Researcher: The target is a bacterial CBS domain-containing protein, with this sequence: MNGHNRKISTIVKDQYLVKLRPTDTVQAACLRMCEQGVGAVLVTDSLRHLKGIFTGRDAVRLISTGNNPAETLLEDAMTRNPDTVAPDQQAVEALHMMCDGGYRHLPVIEDGKVVGVLSRRDFKGLELDKFEDRQSLWERIC

The starting design is a 74-residue minibinder: DEEIRRLFARIAEDEDEVEAAMYASAYSLVYGSGSPEARERLRRVAGDRRAFLRFLAELFPSPEIRRAARRLLD

Co-folded model of the target and the binder:
């Protein structure tokens, strides 16, 4: 098997996705993330198009700036139009994007629809070994 | 209020996304519940991370949140 060229589709094929609407509250997103043990929700419209992503860190930052999650809509707090990847791309490419852009989550889109989300927890073994080499250099430069 | 904001700013820097969501969920329930007793307790513990995490563990009976809070206490 080709350990250093694992495809994104292999990682996401059995994922459960938490999807919410732009008009749902940040509080609703936090509760769903907690219940499902995930660090992000995907914000989609009624046609299942990706509108944004919202993470646990986004929620904590909202609180730290004095905002009320129960009164804040996802459309007002989410990261709009996040970068995405396709399931037929290599996993190491997604890891590089996440490192370069500072993303901890990266939505996976196929044919205009959300089919998965990558997190740093999804990368093990060979991809992480290559990333660790770059991460050491990255931390010295940054 | 200001102590809570400082605690959450530090959590945003340091914690895993799932654990951050747990903290945000617990805070949202206390803040949004309208319970004067829970809000008053939150104010009393806001400047003390250890006391805050114990409070979160009491507020949520969920085994996942209690376990996460205990890891952060240790």
């Amino acid at each position: 098997m080709n350990g250093h060229n694992r495809k994104i589709s292999t990682i996401v094929k059995d994922q459960y996705l938490v999807k919410l609407r732009p008009t749902d509250t940040v509080q609703a997103a936090c509760l769903r993330m907690c219940e499902q043990g995930v660090g992000a929700v995907l914000v989609t419209d009624s046609l299942r198009h990706l509108k944004g992503i919202f993470t646990g860190r986004d929620a904590v930052r909202l609180i730290s700036t004095g905002n009320n999650p129960a009164e804040t809509l996802l459309e007002d707090a989410m990261t709009r139009n996040p970068d995405t990847v396709a399931p037929d791309q290599q996993a190491v490419e997604a890891l590089h994007m996440m490192c370069d852009g500072g993303y901890r989550h990266l939505p996976v889109i196929e044919d205009g629809k959300v089919v998965g989300v990558l997190s740093r927890r999804d990368f093990k073994g060979l991809e992480l070994d290559k990333f660790e080499d770059r991460q050491s250099l990255w931390e010295r430069i940054c | 209020d200001e102590e809570i904001r400082r605690l959450f700013a530090r959590i945003a820097e340091d914690e895993d996304e799932v654990e951050a969501a747990m903290y945000a969920s617990a805070y949202s329930l206390v803040y949004g519940s309208g319970s004067p007793e829970a809000r008053e307790r939150l104010r009393r513990v806001a400047g003390d991370r250890r006391a805050f995490l114990r409070f979160l563990a009491e507020l949520f009976p969920s085994p996942e949140i209690r376990r996460a809070a205990r890891r952060l206490l240790d």

Where do the two meet?

Modeller: The binder's first helix lays R5, F8, I11 and A12 against a target helix carrying V60, I63 and S64. Its second helix, from E17 to S28, crosses the target's G37 to G39 loop and the helical surface around G56, C30, M33 and C34. Binder D16 pairs with target R121, and binder I65 rests on target C34. All structures and outcomes here are computed predictions, untested by experiment.

Researcher: Take the best design so far as the parent each time. Is the variant with A9L and A21V a stronger or weaker binder than the parent?

Modeller: Far weaker, by prediction. Binder A9 only grazes target S64, while A21, in the second helix, sits against target M33. Branched valine may not fit there, but the variant has no reliable pose, and the two mutations cannot be separated.

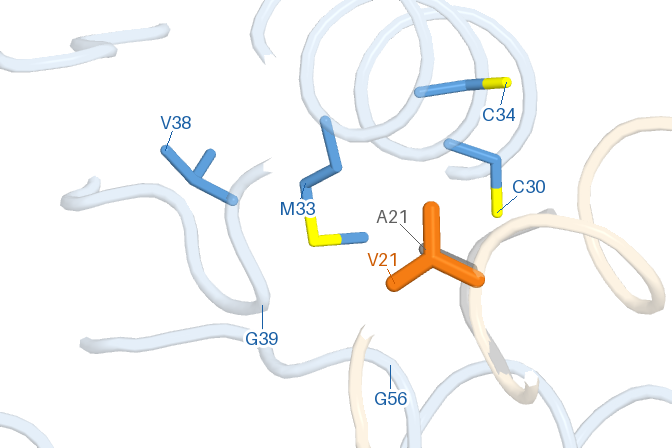
A21V beside target C30, M33, C34 and V38, with the old side chain gray, the new one orange and target residues blue. In every panel, a dashed line is a polar contact in that particular model; the description keeps to bonds found in a majority of the models.

Researcher: How should A21G with S25K be ranked against the parent?

Modeller: Far below it in predicted binding. Glycine removes the methyl group that meets target M33 and tends to loosen helices. Lysine puts a long, charged chain where serine hydrogen bonds to the backbone of target C30. Either could explain why no convincing complex emerges.

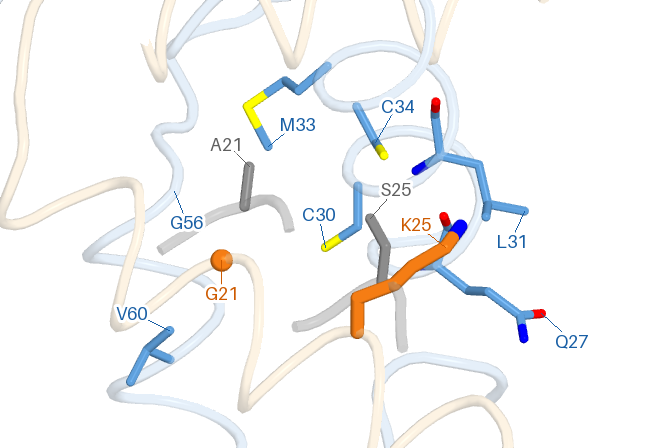
S25K and A21G laid onto the parent's pose, near target Q27, C30, M33 and C34.

Researcher: Do R5N and F8V together disrupt association with the target?

Modeller: Yes, association is predicted to suffer. In the first helix, R5 leans on target S64, and the F8 ring covers target V60, I63 and S64. Valine probably cannot span that largely nonpolar patch, though the placement is uncertain and R5N may contribute.

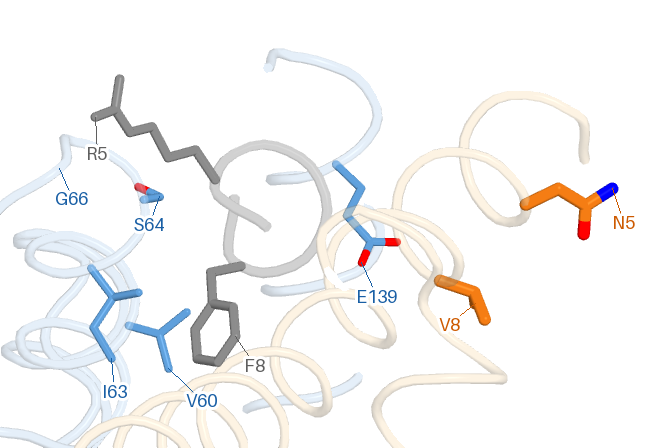
F8V and R5N laid onto the parent's pose, near target V60, I63 and S64.

Researcher: Which better describes D16T, a stronger binder than the parent or a weaker one?

Modeller: A weaker one, as modelled. D16, in the loop between the first two helices, forms a salt bridge with target R121. Neutral threonine cannot supply that charge and might also reshape the loop, but there is no dependable pose to tell.

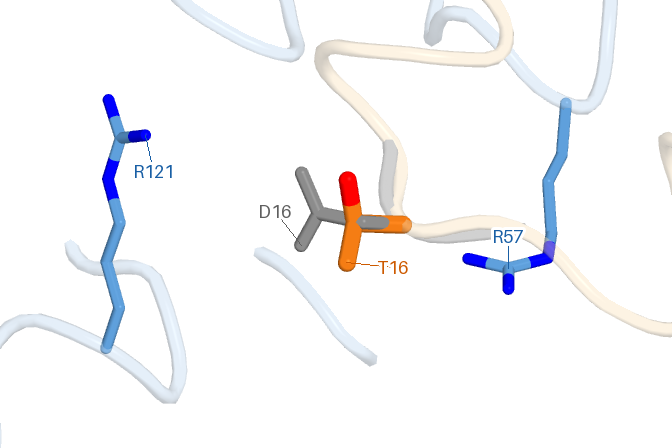
D16T with target R57 and R121.

Researcher: Is the variant with R5S and V18R stronger or weaker?

Modeller: Neither; its predicted binding is about on par with the parent's. Serine 5 trades packing on target S64 for a hydrogen bond to its backbone. Arginine 18 keeps valine's contacts with target G37 and V38 and reaches target R121, a like charge. Binder E17 also gains a hydrogen bond to target T55. Gains and repulsion may cancel, and the starting design remains the parent.

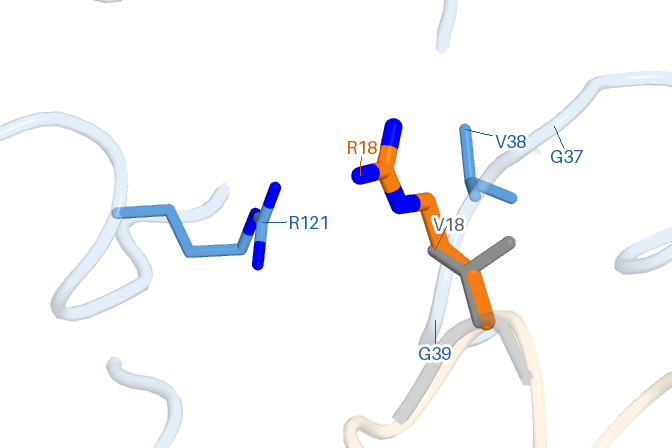
V18R with target G37, V38, G39 and R121.

Researcher: Where does D16E with A20I rank?

Modeller: Far below the parent in computed binding. Glutamate keeps the charge that pairs with target R121, but at a longer reach. Isoleucine adds branched bulk where A20, in the second helix, lies against target G56. Crowding is plausible, though the variant finds no clear placement and neither mutation is seen alone.

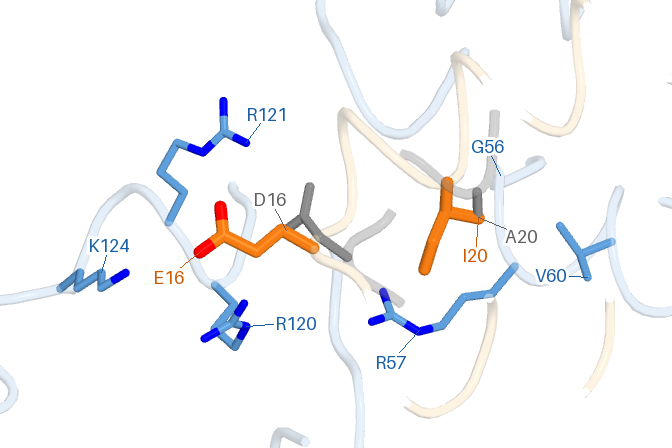
A20I and D16E with target G56, R57, V60 and R121.

Researcher: Do F8L and A12M disrupt association?

Modeller: Yes, it is expected to weaken. Leucine offers less surface than phenylalanine to target V60, I63 and S64. Methionine needs more room than A12, which touches target V60 and hydrogen bonds through its backbone to target R57. The new pose is unresolved, but staying hydrophobic seems insufficient when the shapes change.

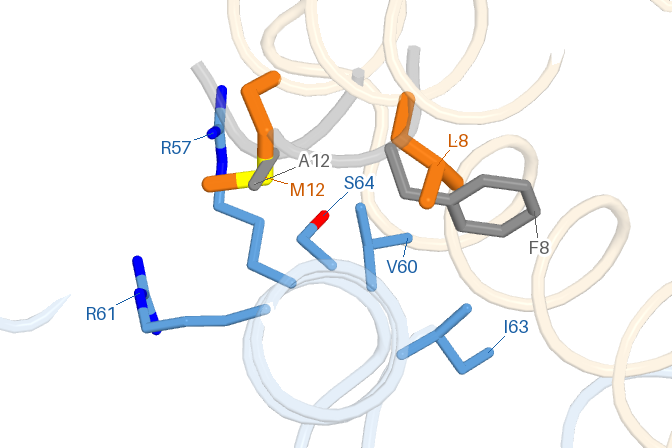
A12M and F8L with target R57, V60, I63 and S64.

Researcher: Which describes A20Q with A68R, a stronger binder or a weaker one?

Modeller: A far stronger one, by prediction, and it becomes the parent. Glutamine 20 keeps the contact with target G56, extends along R57 and V60, and hydrogen bonds to the R57 backbone. In the binder's fifth helix, position 68 goes from no lasting contact to a hydrogen bond with the backbone of target C34. Binder E17 shifts its hydrogen bonds from the backbone of target G56 and R57 to target T55 and H105. Unlike isoleucine, glutamine is slim near the backbone and polar at its tip, which may suit this spot, but the gain belongs to the pair.

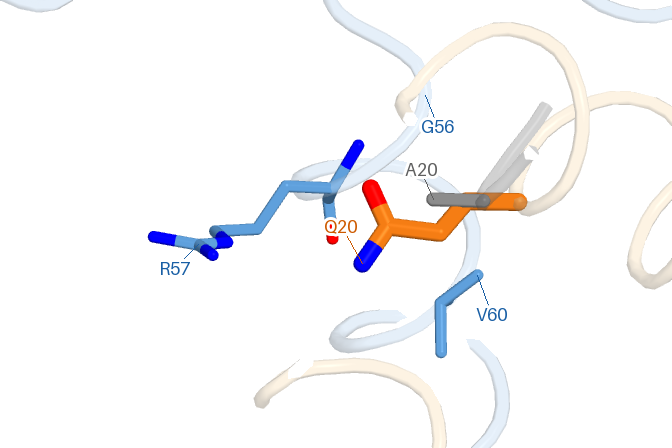
A20Q with target G56, R57 and V60.

Researcher: Is Y31R a stronger or weaker binder than this parent?

Modeller: Stronger, as modelled, so it is carried forward too. Tyrosine 31, late in the second helix, has no stable partner, whereas arginine packs against target N68. A flexible, polar side chain may suit that polar loop better than a rigid ring.

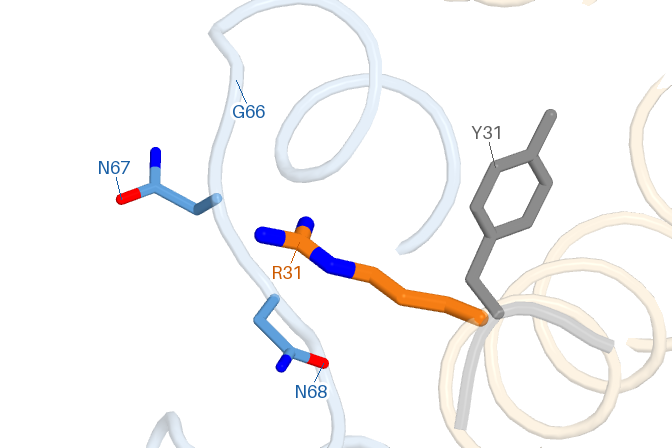
Y31R with target G66, N67 and N68.

Researcher: How should I11V be ranked?

Modeller: Far below the parent in predicted binding. Both side chains reach from the first helix to target V60, so the contacts do not explain so large a drop. Isoleucine's extra carbon may fill space that valine leaves empty.

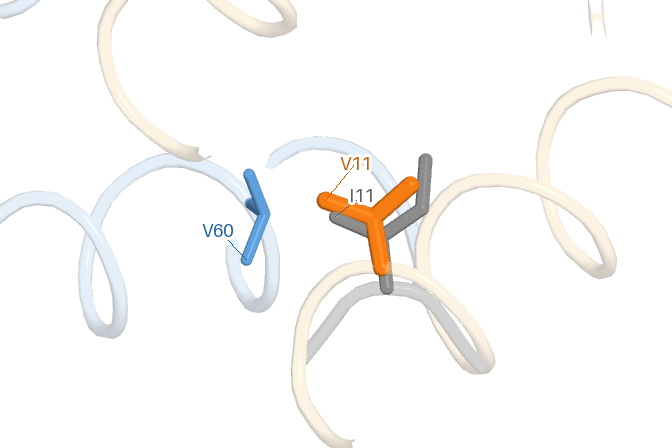
I11V with target V60.

Researcher: Do M22S and R31E disrupt association?

Modeller: Yes, the computed association is weaker. Methionine 22 lies against target C34, which serine only brushes, and glutamate 31 loses arginine's contact with target N68. New contacts appear, from binder E15, S25 and L56 to target R104, C30 and C34 respectively, but apparently do not compensate. Either loss could be responsible.

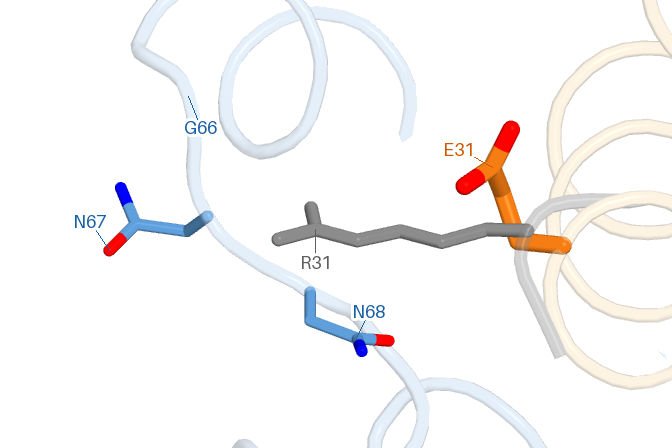
R31E with target G66, N67 and N68.

Researcher: Is D16T with S25L better described as stronger or weaker?

Modeller: Far weaker, by prediction. Position 16 now has no persistent contact as either residue. Leucine 25 packs against target C30, L31 and C34 but gives up serine's hydrogen bond to the C30 backbone. Binder A12 also loses its bond to target R57, and binder F60 leaves target L31. Leucine may wedge the surfaces apart, though D16T was unfavorable alone earlier.

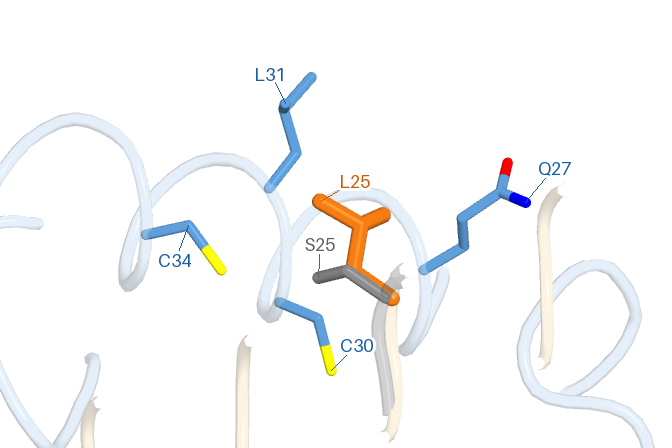
S25L with target Q27, C30, L31 and C34.

Researcher: Is R5E with A21L a stronger or weaker binder than the parent?

Modeller: It is expected to be far weaker. R5E reverses the charge of a residue lying on target S64 and G66, and A21L adds bulk against target M33. No trustworthy pose results. Every replacement of A21 has fared badly, suggesting an alanine-sized space, although each came with another mutation.

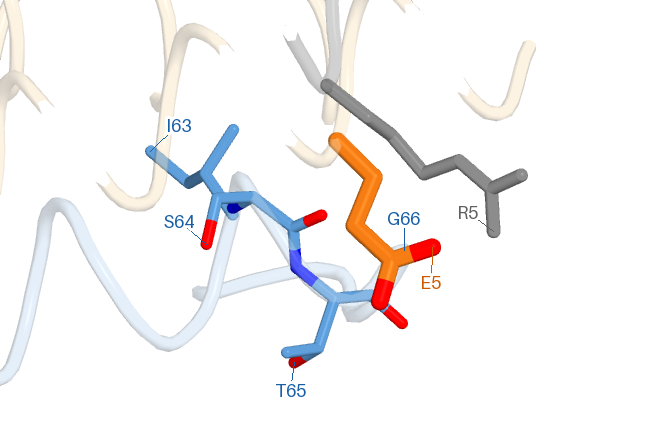
R5E laid onto the parent's pose, near target I63, S64, T65 and G66.

Researcher: Where should E17D with Q20A be ranked?

Modeller: Far below the parent in modelled binding. Binder E17 hydrogen bonds to target T55 and H105 and forms a salt bridge with R104, and aspartate may be too short for that network. Q20A removes the side chain that bonds to the backbone of target R57. Both could matter, but the variant cannot be placed with confidence.

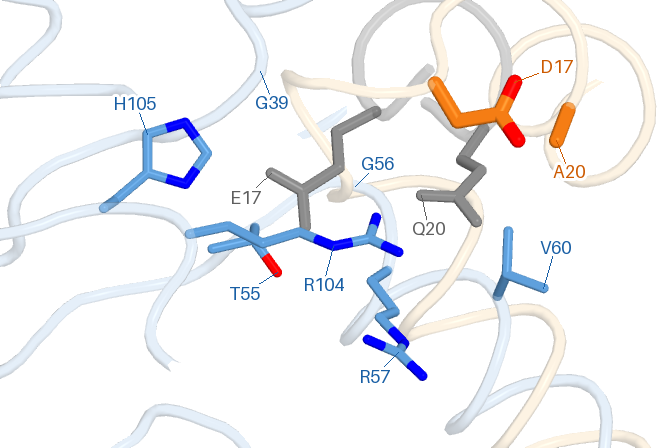
E17D and Q20A laid onto the parent's pose, near target T55, R57, R104 and H105.

Researcher: Does E17Y disrupt association?

Modeller: Yes, it is predicted to. Tyrosine occupies the same site, touching target G39, T55, R57, R104 and H105, but the hydrogen bonds and salt bridge are gone. Binder E15 gains a backbone hydrogen bond to target R104. Even so, packing seems a poor substitute for a carboxylate among these polar and basic residues.

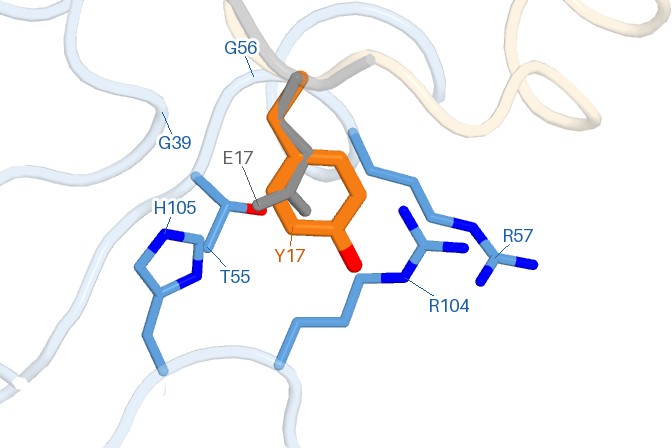
E17Y with target G39, T55, R57, R104 and H105.

Researcher: Which better describes S25I, stronger or weaker?

Modeller: Far weaker, as computed. Like leucine, isoleucine exchanges the hydrogen bond to the target's C30 backbone for packing on C30, L31 and C34. Binder F8 comes away from target V60, I63 and S64, although binder A9, A12 and D16 pick up contacts. This single mutation suggests that bulk at position 25 shifts how even the first helix sits.

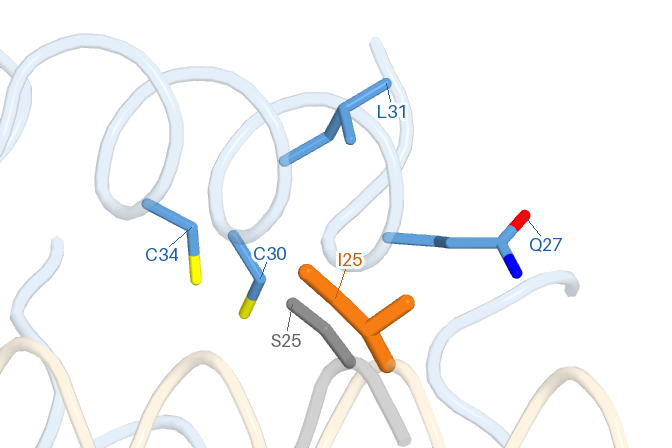
S25I with target Q27, C30, L31 and C34.

Researcher: Is E15L with R31M stronger or weaker than the parent?

Modeller: Far weaker, in the prediction. The binder's loop residue E15 only skims target R104 and R120, and leucine holds no contact there. Methionine 31 lets go of target N68. The first helix also shifts: R5 and F8 leave target S64 and I11 leaves target V60, despite some new packing by R5, A12 and E17. Lost attraction to the target's arginines, the lost N68 contact, or both may be the cause.

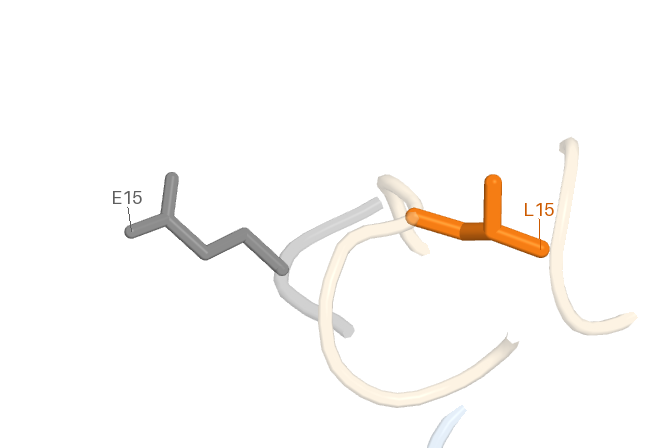
E15L with the parent laid onto the variant's pose and no target residue near enough to be drawn.

Researcher: Which design is best overall?

Modeller: The one carrying A20Q, Y31R and A68R, which is predicted to bind far better than the start and has a confidently modelled interface: DEEIRRLFARIAEDEDEVEQAMYASAYSLVRGSGSPEARERLRRVAGDRRAFLRFLAELFPSPEIRRRARRLLD

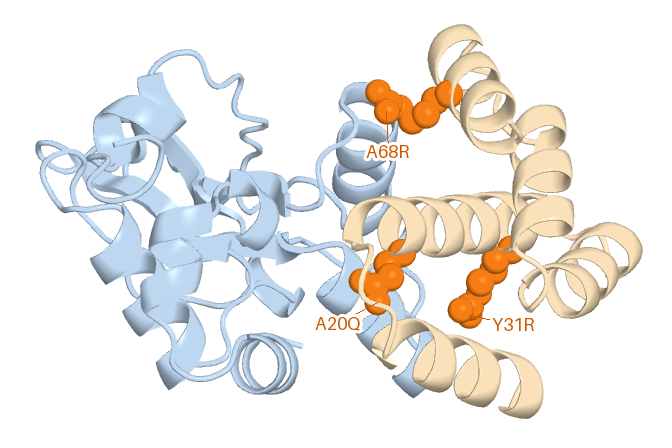
The whole final complex, with the target pale blue, the binder pale orange and the side chains changed by A20Q, Y31R and A68R as orange spheres.

Researcher: What does this target want from a binder?

Modeller: The predictions favor well-fitted hydrophobic side chains on the target's V60 and I63 patch, with phenylalanine at binder position 8 and isoleucine at 11, where even valine is costly. In the second helix, they favor glutamate at 17 for target T55, R104 and H105, and small residues facing target M33 and C30: serine at 25 and probably alanine at 21. Long polar side chains are favored where they reach target backbone or loops, namely glutamine 20 and arginine 68, supported as a pair, and arginine 31, supported alone. Methionine 22 on target C34 also seems worth keeping.

They argue against bulk at 21 or 25, trimming the hydrophobic contacts, and trading the polar bonds of binder E17 or S25 for more packing.